The target was the CRISPR-associated endoribonuclease Cas2 from Pseudomonadota.

Target sequence: MKWIIAYDIADKKRLTRAHRYLRNIAIPLQNSTFLFSGSLKALETHFAVLTANLNAKEDDVRAYPLYGKLYNLGQRALPEGILLIDFPETHLARLPENP

Starting nanobody, numbered sequentially along the chain: QVQLQESGGGLVQAGGSLRLSCAASGYPFIYLTMAWYRQAPGKEREFVAAIGTSGDTAYADSVKGRFTISRDNAKNTVYLQMNSLKPEDTAVYYCAAIDLRGGRFRVYWGQGTQVTVSS

Co-folded model of the target and the binder:
């Protein structure tokens, strides 16, 4: 199962730690957004690890289940790890360059 | 709304064992991911172990092979079995309940229990 993990972390030190941890378990998509491939069970344990250094009053971490295709409207190269993840129902597409 | 009460802390010699307990109330326990954290004086709180709603576990590298987290859903209680204790394990240990329904983390903390490991 695929998830979009998105976060808004107020403190720079907490943000750096969360980002470092998430890079080890998920693929960075854009600022404060990761693609996680795994079960809800695995997601629960990862969020428990993140919780150690988050402030529930100032910080927000969310996970959205991803169904269907991902669409990429841009010219940036896809993250390398996207190509290694099994996306049986999803293919990424780029915006065409201006004509 | 979730209330957590830790117990089982104390003083123990290096190489010894302790079992921490954390009883939860005020919310259905089966929806909660349960976790243990610790904080030594002058240090930041660190993750120790977690157990998900389906029993999946995770451990910090520093405690793997020595600590075991478990849960008893009938008693609304999570446990941390701590074996082969080292002086570096000395800290206040906190239980936390994490509710992930709706895709947002909501965290409830216990008051903590002191664990002291003497050499």
């Amino acid at each position: 199962m695929k998830w979009i993990i998105a976060y808004d972390i107020a403190d720079k030190k907490r943000l750096t730690r969360a980002h470092r941890y998430l890079r080890n378990i998920a693929i960075p998509l854009q600022n404060s957004t990761f693609l996680f491939s795994g079960s809800l069970k695995a997601l629960e344990t990862h969020f428990a690890v993140l919780t150690a250094n988050l402030n529930a009053k100032e910080d927000d971490v969310r996970a959205y289940p991803l169904y269907g295709k991902l669409y990429n409207l841009g010219q940036r190269a896809l993250p390398e790890g996207i190509l290694l993840i099994d996306f049986p129902e999803t293919h990424l597409a780029r915006l065409p360059e201006n004509p | 709304q979730v209330q957590l009460q830790e117990s089982g802390g104390g003083l123990v010699q290096a190489g010894g064992s302790l079992r921490l307990s954390c009883a939860a109330s005020g919310y259905p326990f089966i929806y909660l991911t349960m976790a243990w954290y610790r904080q030594a004086p002058g240090k930041e709180r660190e993750f120790v172990a977690a157990i998900g709603t389906s029993g999946d576990t995770a451990y910090a590298d520093s405690v793997k092979g020595r600590f075991t987290i478990s849960r008893d859903n009938a008693k609304n209680t999570v446990y941390l079995q701590m074996n082969s204790l080292k002086p570096e394990d000395t800290a206040v240990y906190y239980c936390a309940a994490i509710d992930l329904r709706g895709g947002r983390f909501r965290v409830y903390w216990g008051q903590g229990t002191q664990v002291t490991v003497s050499s």

Nothing was measured in a laboratory; every structure and outcome was a computed prediction.

## Candidate 1

The substitution p.Gly52Leu replaced a CDR2 glycine that only grazed target Glu44. Its predicted effect on binding, relative to the starting design, was a large improvement, and it became the running best.

Leu52 lay against target Lys41 and Glu44, and binder Asp56 gained a salt bridge to Lys41. The added nonpolar surface probably outweighed three losses: binder Thr53's hydrogen bond to target Glu44, and the contacts of binder Ser54 and Ala58 with target Lys41 and Thr45, respectively.

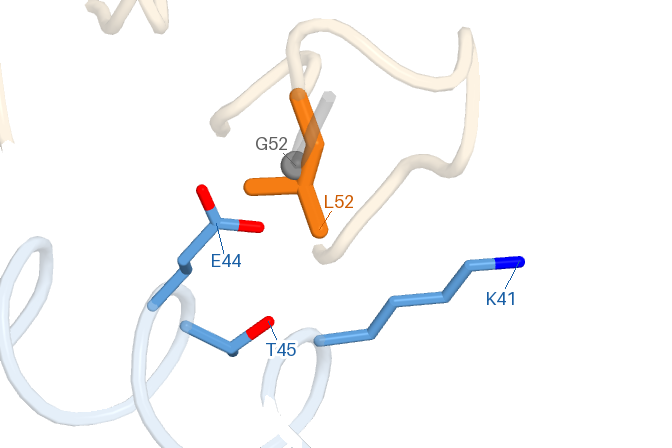
Close-up of p.Gly52Leu, with the old residue gray, the new one orange, and target Lys41, Glu44 and Thr45 blue. Each close-up shows one of several predicted models, with close polar atoms joined by dashes; only those that persist from model to model count as bonds in the text.

## Candidate 2

In p.Thr33Ile/p.Ile98Leu, the CDR1 threonine had brushed target Glu44, and the CDR3 isoleucine had rested on target Ala48 and Thr51. Set against the running best, the candidate showed superior predicted binding, and both substitutions were carried forward.

Ile33 packed against target Glu44, while Leu98 kept its predecessor's partners. Closer nonpolar contact with the target helix may have helped, but neither substitution was tested alone.

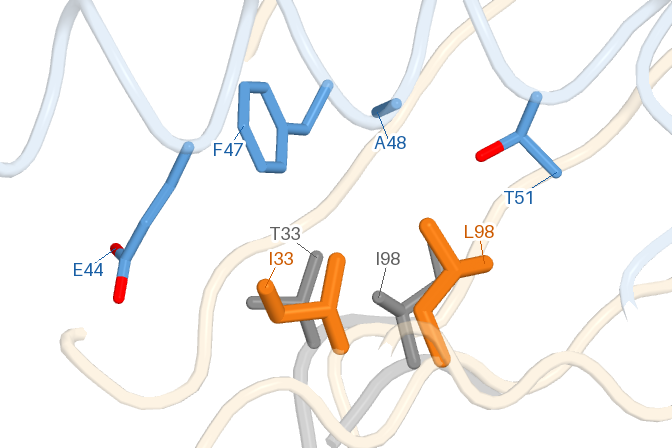
View of p.Thr33Ile/p.Ile98Leu with target Glu44, Phe47, Ala48 and Thr51.

## Candidate 3

The substitution p.Asp56Pro removed the CDR2 aspartate salt-bridged to target Lys41. I called it a heavy loser for predicted binding. No reliable pose emerged. Proline cannot pair with lysine's charge, and its ring may also have distorted the loop.

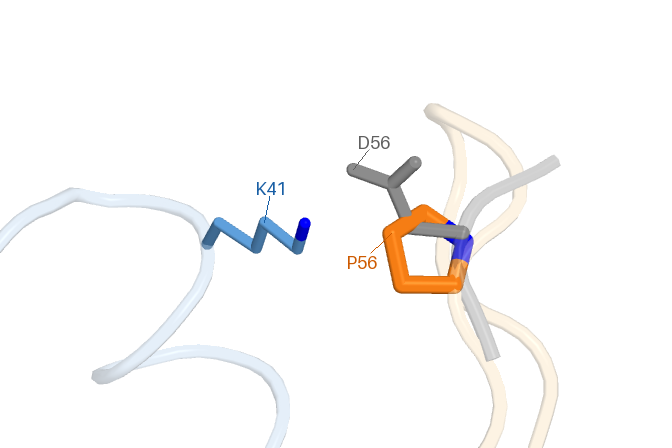
View of p.Asp56Pro with target Lys41.

## Candidate 4

In CDR3, p.Phe105Lys replaced a ring that sat against target Leu54 and Ala56. The variant was expected to bind far more weakly than the running best. Its placement was uncertain, but a charge was probably costly on this nonpolar patch.

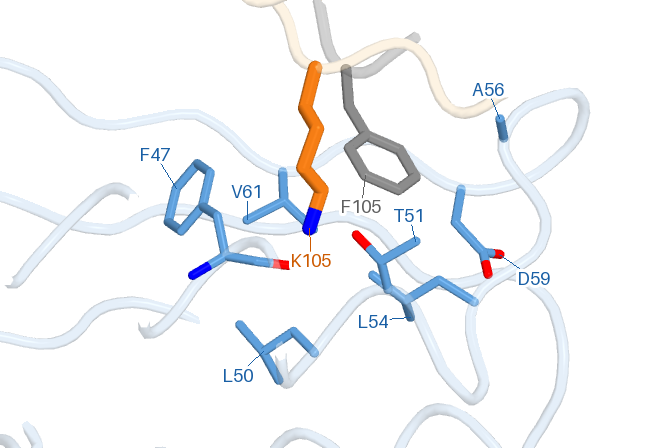
Overlay of p.Phe105Lys on the earlier pose, with target Leu54, Ala56 and Val61.

## Candidate 5

The substitution p.Ile33Phe enlarged the CDR1 residue resting on target Glu44. What it did to modelled binding, relative to the running best, was reduce it sharply. The complex could not be modelled reliably; the rigid ring may have been too large for the space.

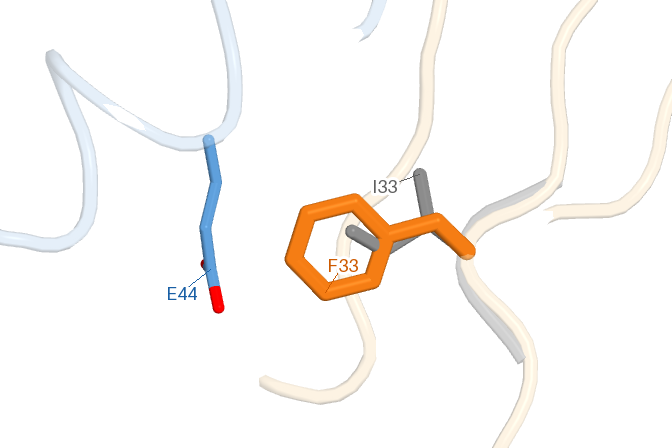
Overlay of p.Ile33Phe on the earlier pose, with target Glu44.

## Candidate 6

In CDR2, p.Ser54Phe replaced a serine in marginal contact with target Lys41. Compared with the running best, its computed binding was inferior.

Phe54 found no consistent partner, and binder Leu52 lost contact with target Glu44. An aromatic ring with nothing to cover may have unsettled the loop.

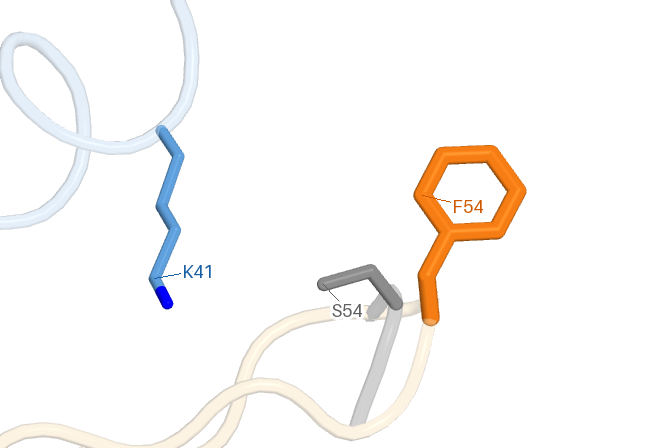
View of p.Ser54Phe with target Lys41.

## Candidate 7

The substitution p.Phe105Asn put a small amide where the ring had met target Leu54 and Ala56. I rated it far below the running best for predicted binding. No dependable pose resulted. Asparagine was probably too short and polar to cover the patch.

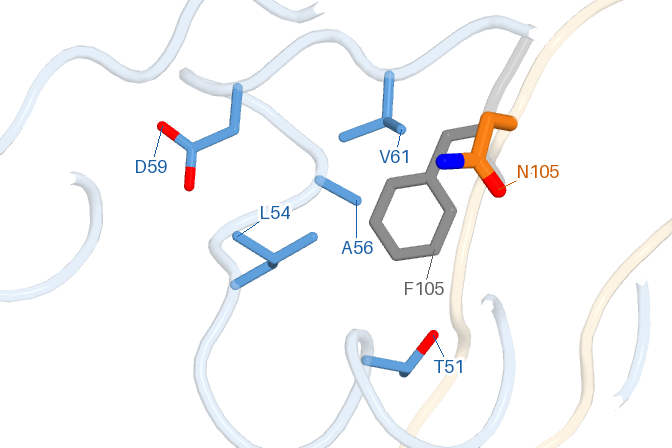
Overlay of p.Phe105Asn on the earlier pose, with target Leu54, Ala56 and Val61.

## Candidate 8

The pair p.Leu52Tyr/p.Asp56Thr altered the leucine lying on target Lys41 and Glu44 and the aspartate paired with that lysine. Binding was expected to be much weaker than that of the running best.

The binder's position was unresolved. Tyrosine's bulk, the missing negative charge or both could have been responsible.

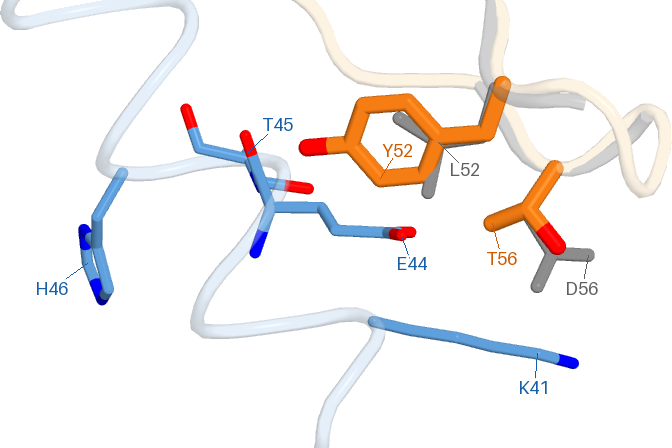
Overlay of p.Leu52Tyr/p.Asp56Thr on the earlier pose, with target Lys41, Glu44 and Thr45.

## Candidate 9

The substitution p.Ser54Gln lengthened the residue that skimmed target Lys41. It did essentially nothing to predicted binding, and the running best stood.

Gln54 made no lasting target contact, and binder framework Glu44 stopped packing against target Arg17. A flexible polar side chain could presumably remain in solvent at little cost.

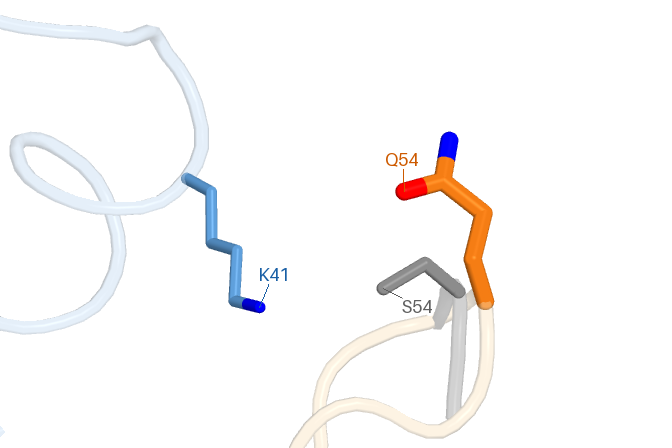
View of p.Ser54Gln with target Lys41.

## Candidate 10

In CDR2, p.Ala50Ser added a hydroxyl to a residue that scarcely reached target Ala48. Against the running best, its modelled binding was far inferior.

There was no trustworthy pose, and the faint original contact did not explain so large a drop. The hydroxyl may have been buried without a partner.

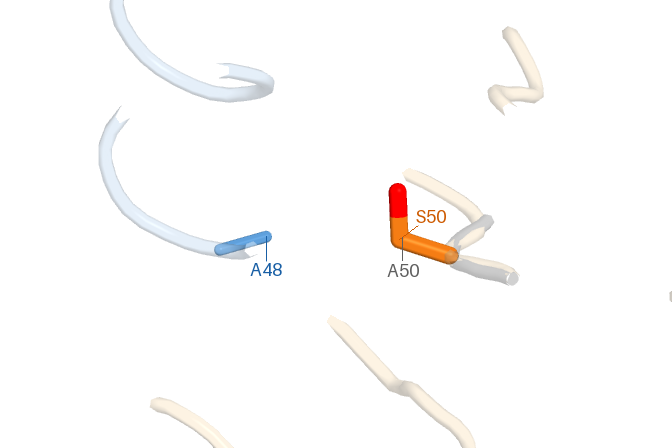
Overlay of p.Ala50Ser on the earlier pose, with target Ala48.

## Candidate 11

The substitution p.Ala58Gln replaced a CDR2 alanine that, in the running best, leaned on target Thr45. I called it a loser for predicted binding. Gln58 still touched Thr45, so the contacts left the decline unexplained.

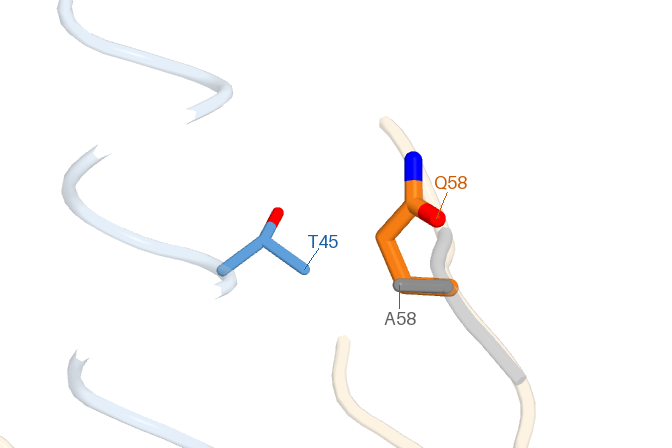
View of p.Ala58Gln with target Thr45.

## Candidate 12

In p.Ser54Arg/p.Leu98Val, the serine had grazed target Lys41, and the leucine had covered target Ala48 and Thr51. The prediction was for far weaker binding than the running best.

No pose was convincing. Arginine might have repelled Lys41, or the shorter valine might have left a gap, but their effects could not be separated.

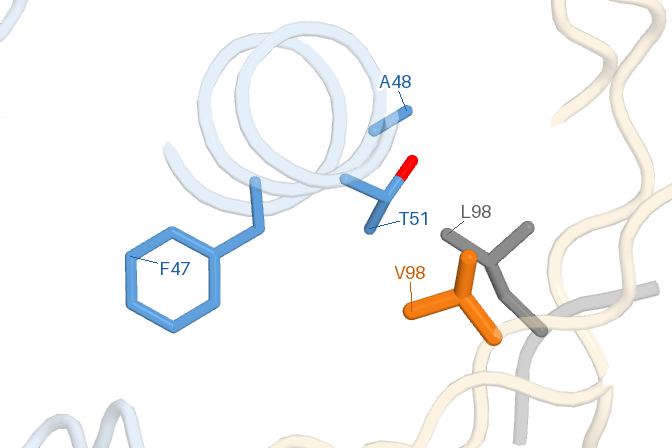
View of p.Leu98Val with target Phe47, Ala48 and Thr51.

## Candidate 13

The pair p.Ser54Asp/p.Ala58Asn changed the serine bordering target Lys41 and the alanine on target Thr45. It left computed binding about level with the running best and was not kept.

Asp54 formed a salt bridge to Lys41, Asn58 hydrogen-bonded to Thr45, and binder Gly103 gained a backbone hydrogen bond with target Ala63. Binder Leu52 lost contact with target Glu44. The new polar bonds may only have repaid the cost of shedding water.

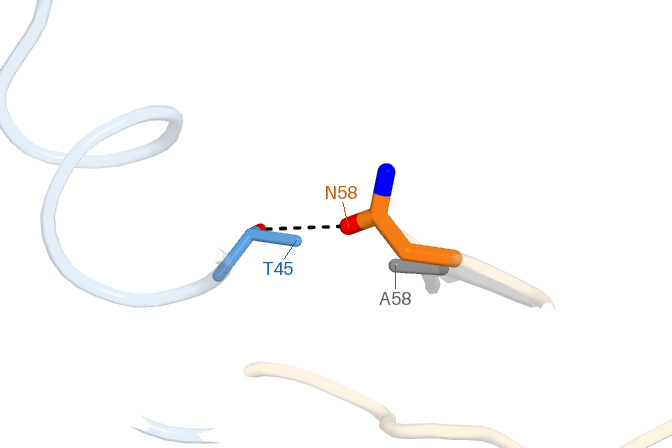
View of p.Ala58Asn with target Thr45.

## Candidate 14

The substitution p.Phe105Met swapped the ring on target Leu54 and Ala56 for a flexible nonpolar chain. Set beside the running best, its predicted binding was indistinguishable, so phenylalanine stayed.

Met105 instead met target Phe47 and Val61, forming a backbone hydrogen bond with the latter. Binder Arg104 gained a salt bridge to target Asp60, while binder Glu44 lost its packing against target Arg17. Staying hydrophobic probably spared methionine the penalty seen with lysine and asparagine.

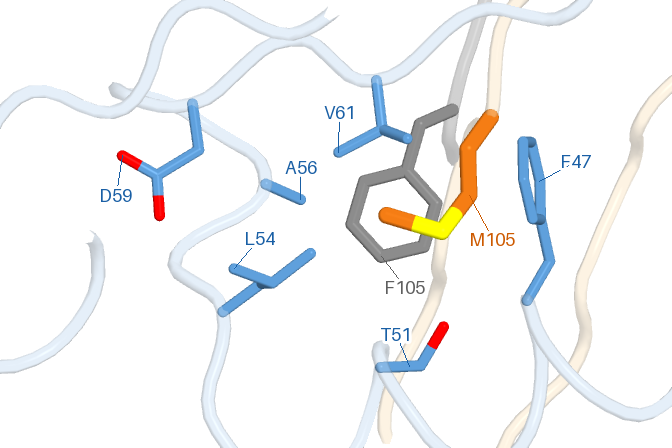
View of p.Phe105Met with target Phe47, Leu54, Ala56 and Val61.

## Candidate 15

In p.Ile33Asn/p.Arg104Tyr, the isoleucine had rested on target Glu44, and the CDR3 arginine had brushed target Arg62. I judged it a loser by a wide margin for predicted binding.

The binder could not be placed with confidence. Lost nonpolar contact at position 33 or lost charge at 104 could have contributed.

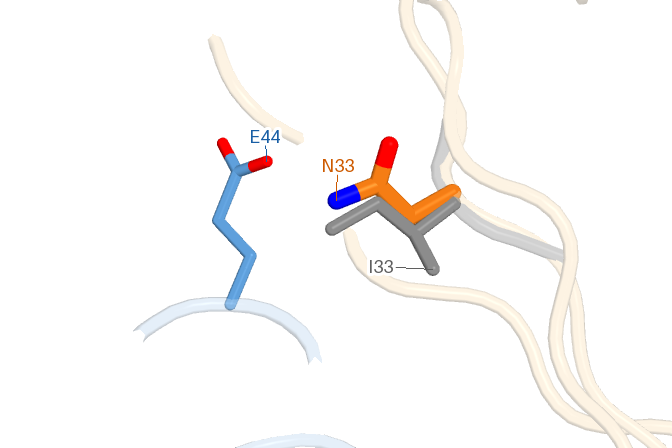
Overlay of p.Ile33Asn on the earlier pose, with target Glu44.

## Candidate 16

The substitution p.Phe105Leu put a branched aliphatic chain in place of the ring touching target Leu54 and Ala56. The variant was expected to bind far more strongly than the running best and replaced it.

Leu105 settled against target Phe47 and Val61, with a backbone hydrogen bond to Val61. Binder Gly103 bonded to the backbone of target Ala63, and binder Arg104 packed against target Arg62, although binder Arg45 lost a hydrogen bond to target Asn53.

Leucine's shape may have seated CDR3 more snugly along the target strand. Methionine had reached the same partners without benefit, so those contacts alone did not explain the gain.

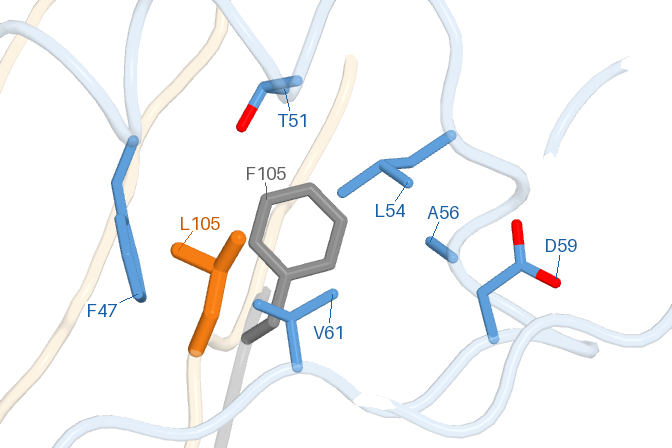
View of p.Phe105Leu with target Phe47, Leu54, Ala56 and Val61.

## Candidate 17

The substitution p.Arg104Lys replaced an arginine that paired with target Asp60 and lay against the like-charged target Arg62. It made essentially no difference to modelled binding, and the running best kept arginine.

Lys104 stayed against Arg62 but lacked the salt bridge, which suggested that the bridge contributed little.

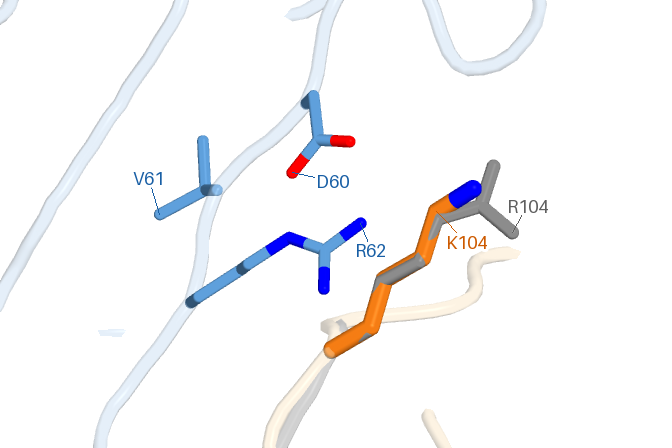
View of p.Arg104Lys with target Asp60, Val61 and Arg62.

## Overall best

Candidate 16, carrying p.Thr33Ile/p.Gly52Leu/p.Ile98Leu/p.Phe105Leu, was the overall best. Its interface was confidently modelled, and its predicted binding far exceeded that of the start.

Final sequence: QVQLQESGGGLVQAGGSLRLSCAASGYPFIYLIMAWYRQAPGKEREFVAAILTSGDTAYADSVKGRFTISRDNAKNTVYLQMNSLKPEDTAVYYCAALDLRGGRLRVYWGQGTQVTVSS

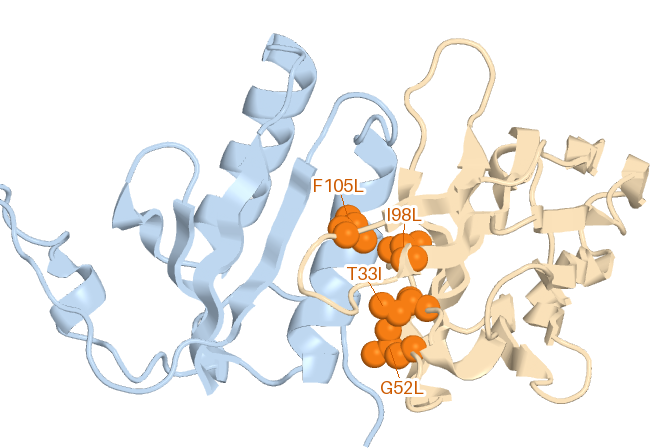
The whole final complex, with the target pale blue, the binder pale orange and side chains that differ from the start as orange spheres.

## What the predictions favored

The predictions favored medium-sized aliphatic side chains along the target helix: binder Leu52 on Lys41 and Glu44, and, tested together, binder Ile33 on Glu44 and Leu98 on Ala48 and Thr51. Binder Asp56 supplied a negative charge for target Lys41. Binder Tyr37, Glu44, Arg45, Phe47, Leu100, Val107 and Trp109 also carried the interface but were never varied.

At the target strand, the predictions favored leucine at binder position 105, with CDR3 backbone hydrogen bonds to target Val61 and Ala63. Elsewhere on the binder, alanine suited positions 50 and 58, position 54 tolerated glutamine, and 104 accepted lysine.

They disfavored lysine or asparagine at binder position 105, phenylalanine at 33 or 54, proline at 56, serine at 50 and glutamine at 58. Extra salt bridges and hydrogen bonds did not reliably help; both large predicted gains came from a leucine that appeared to fit its site.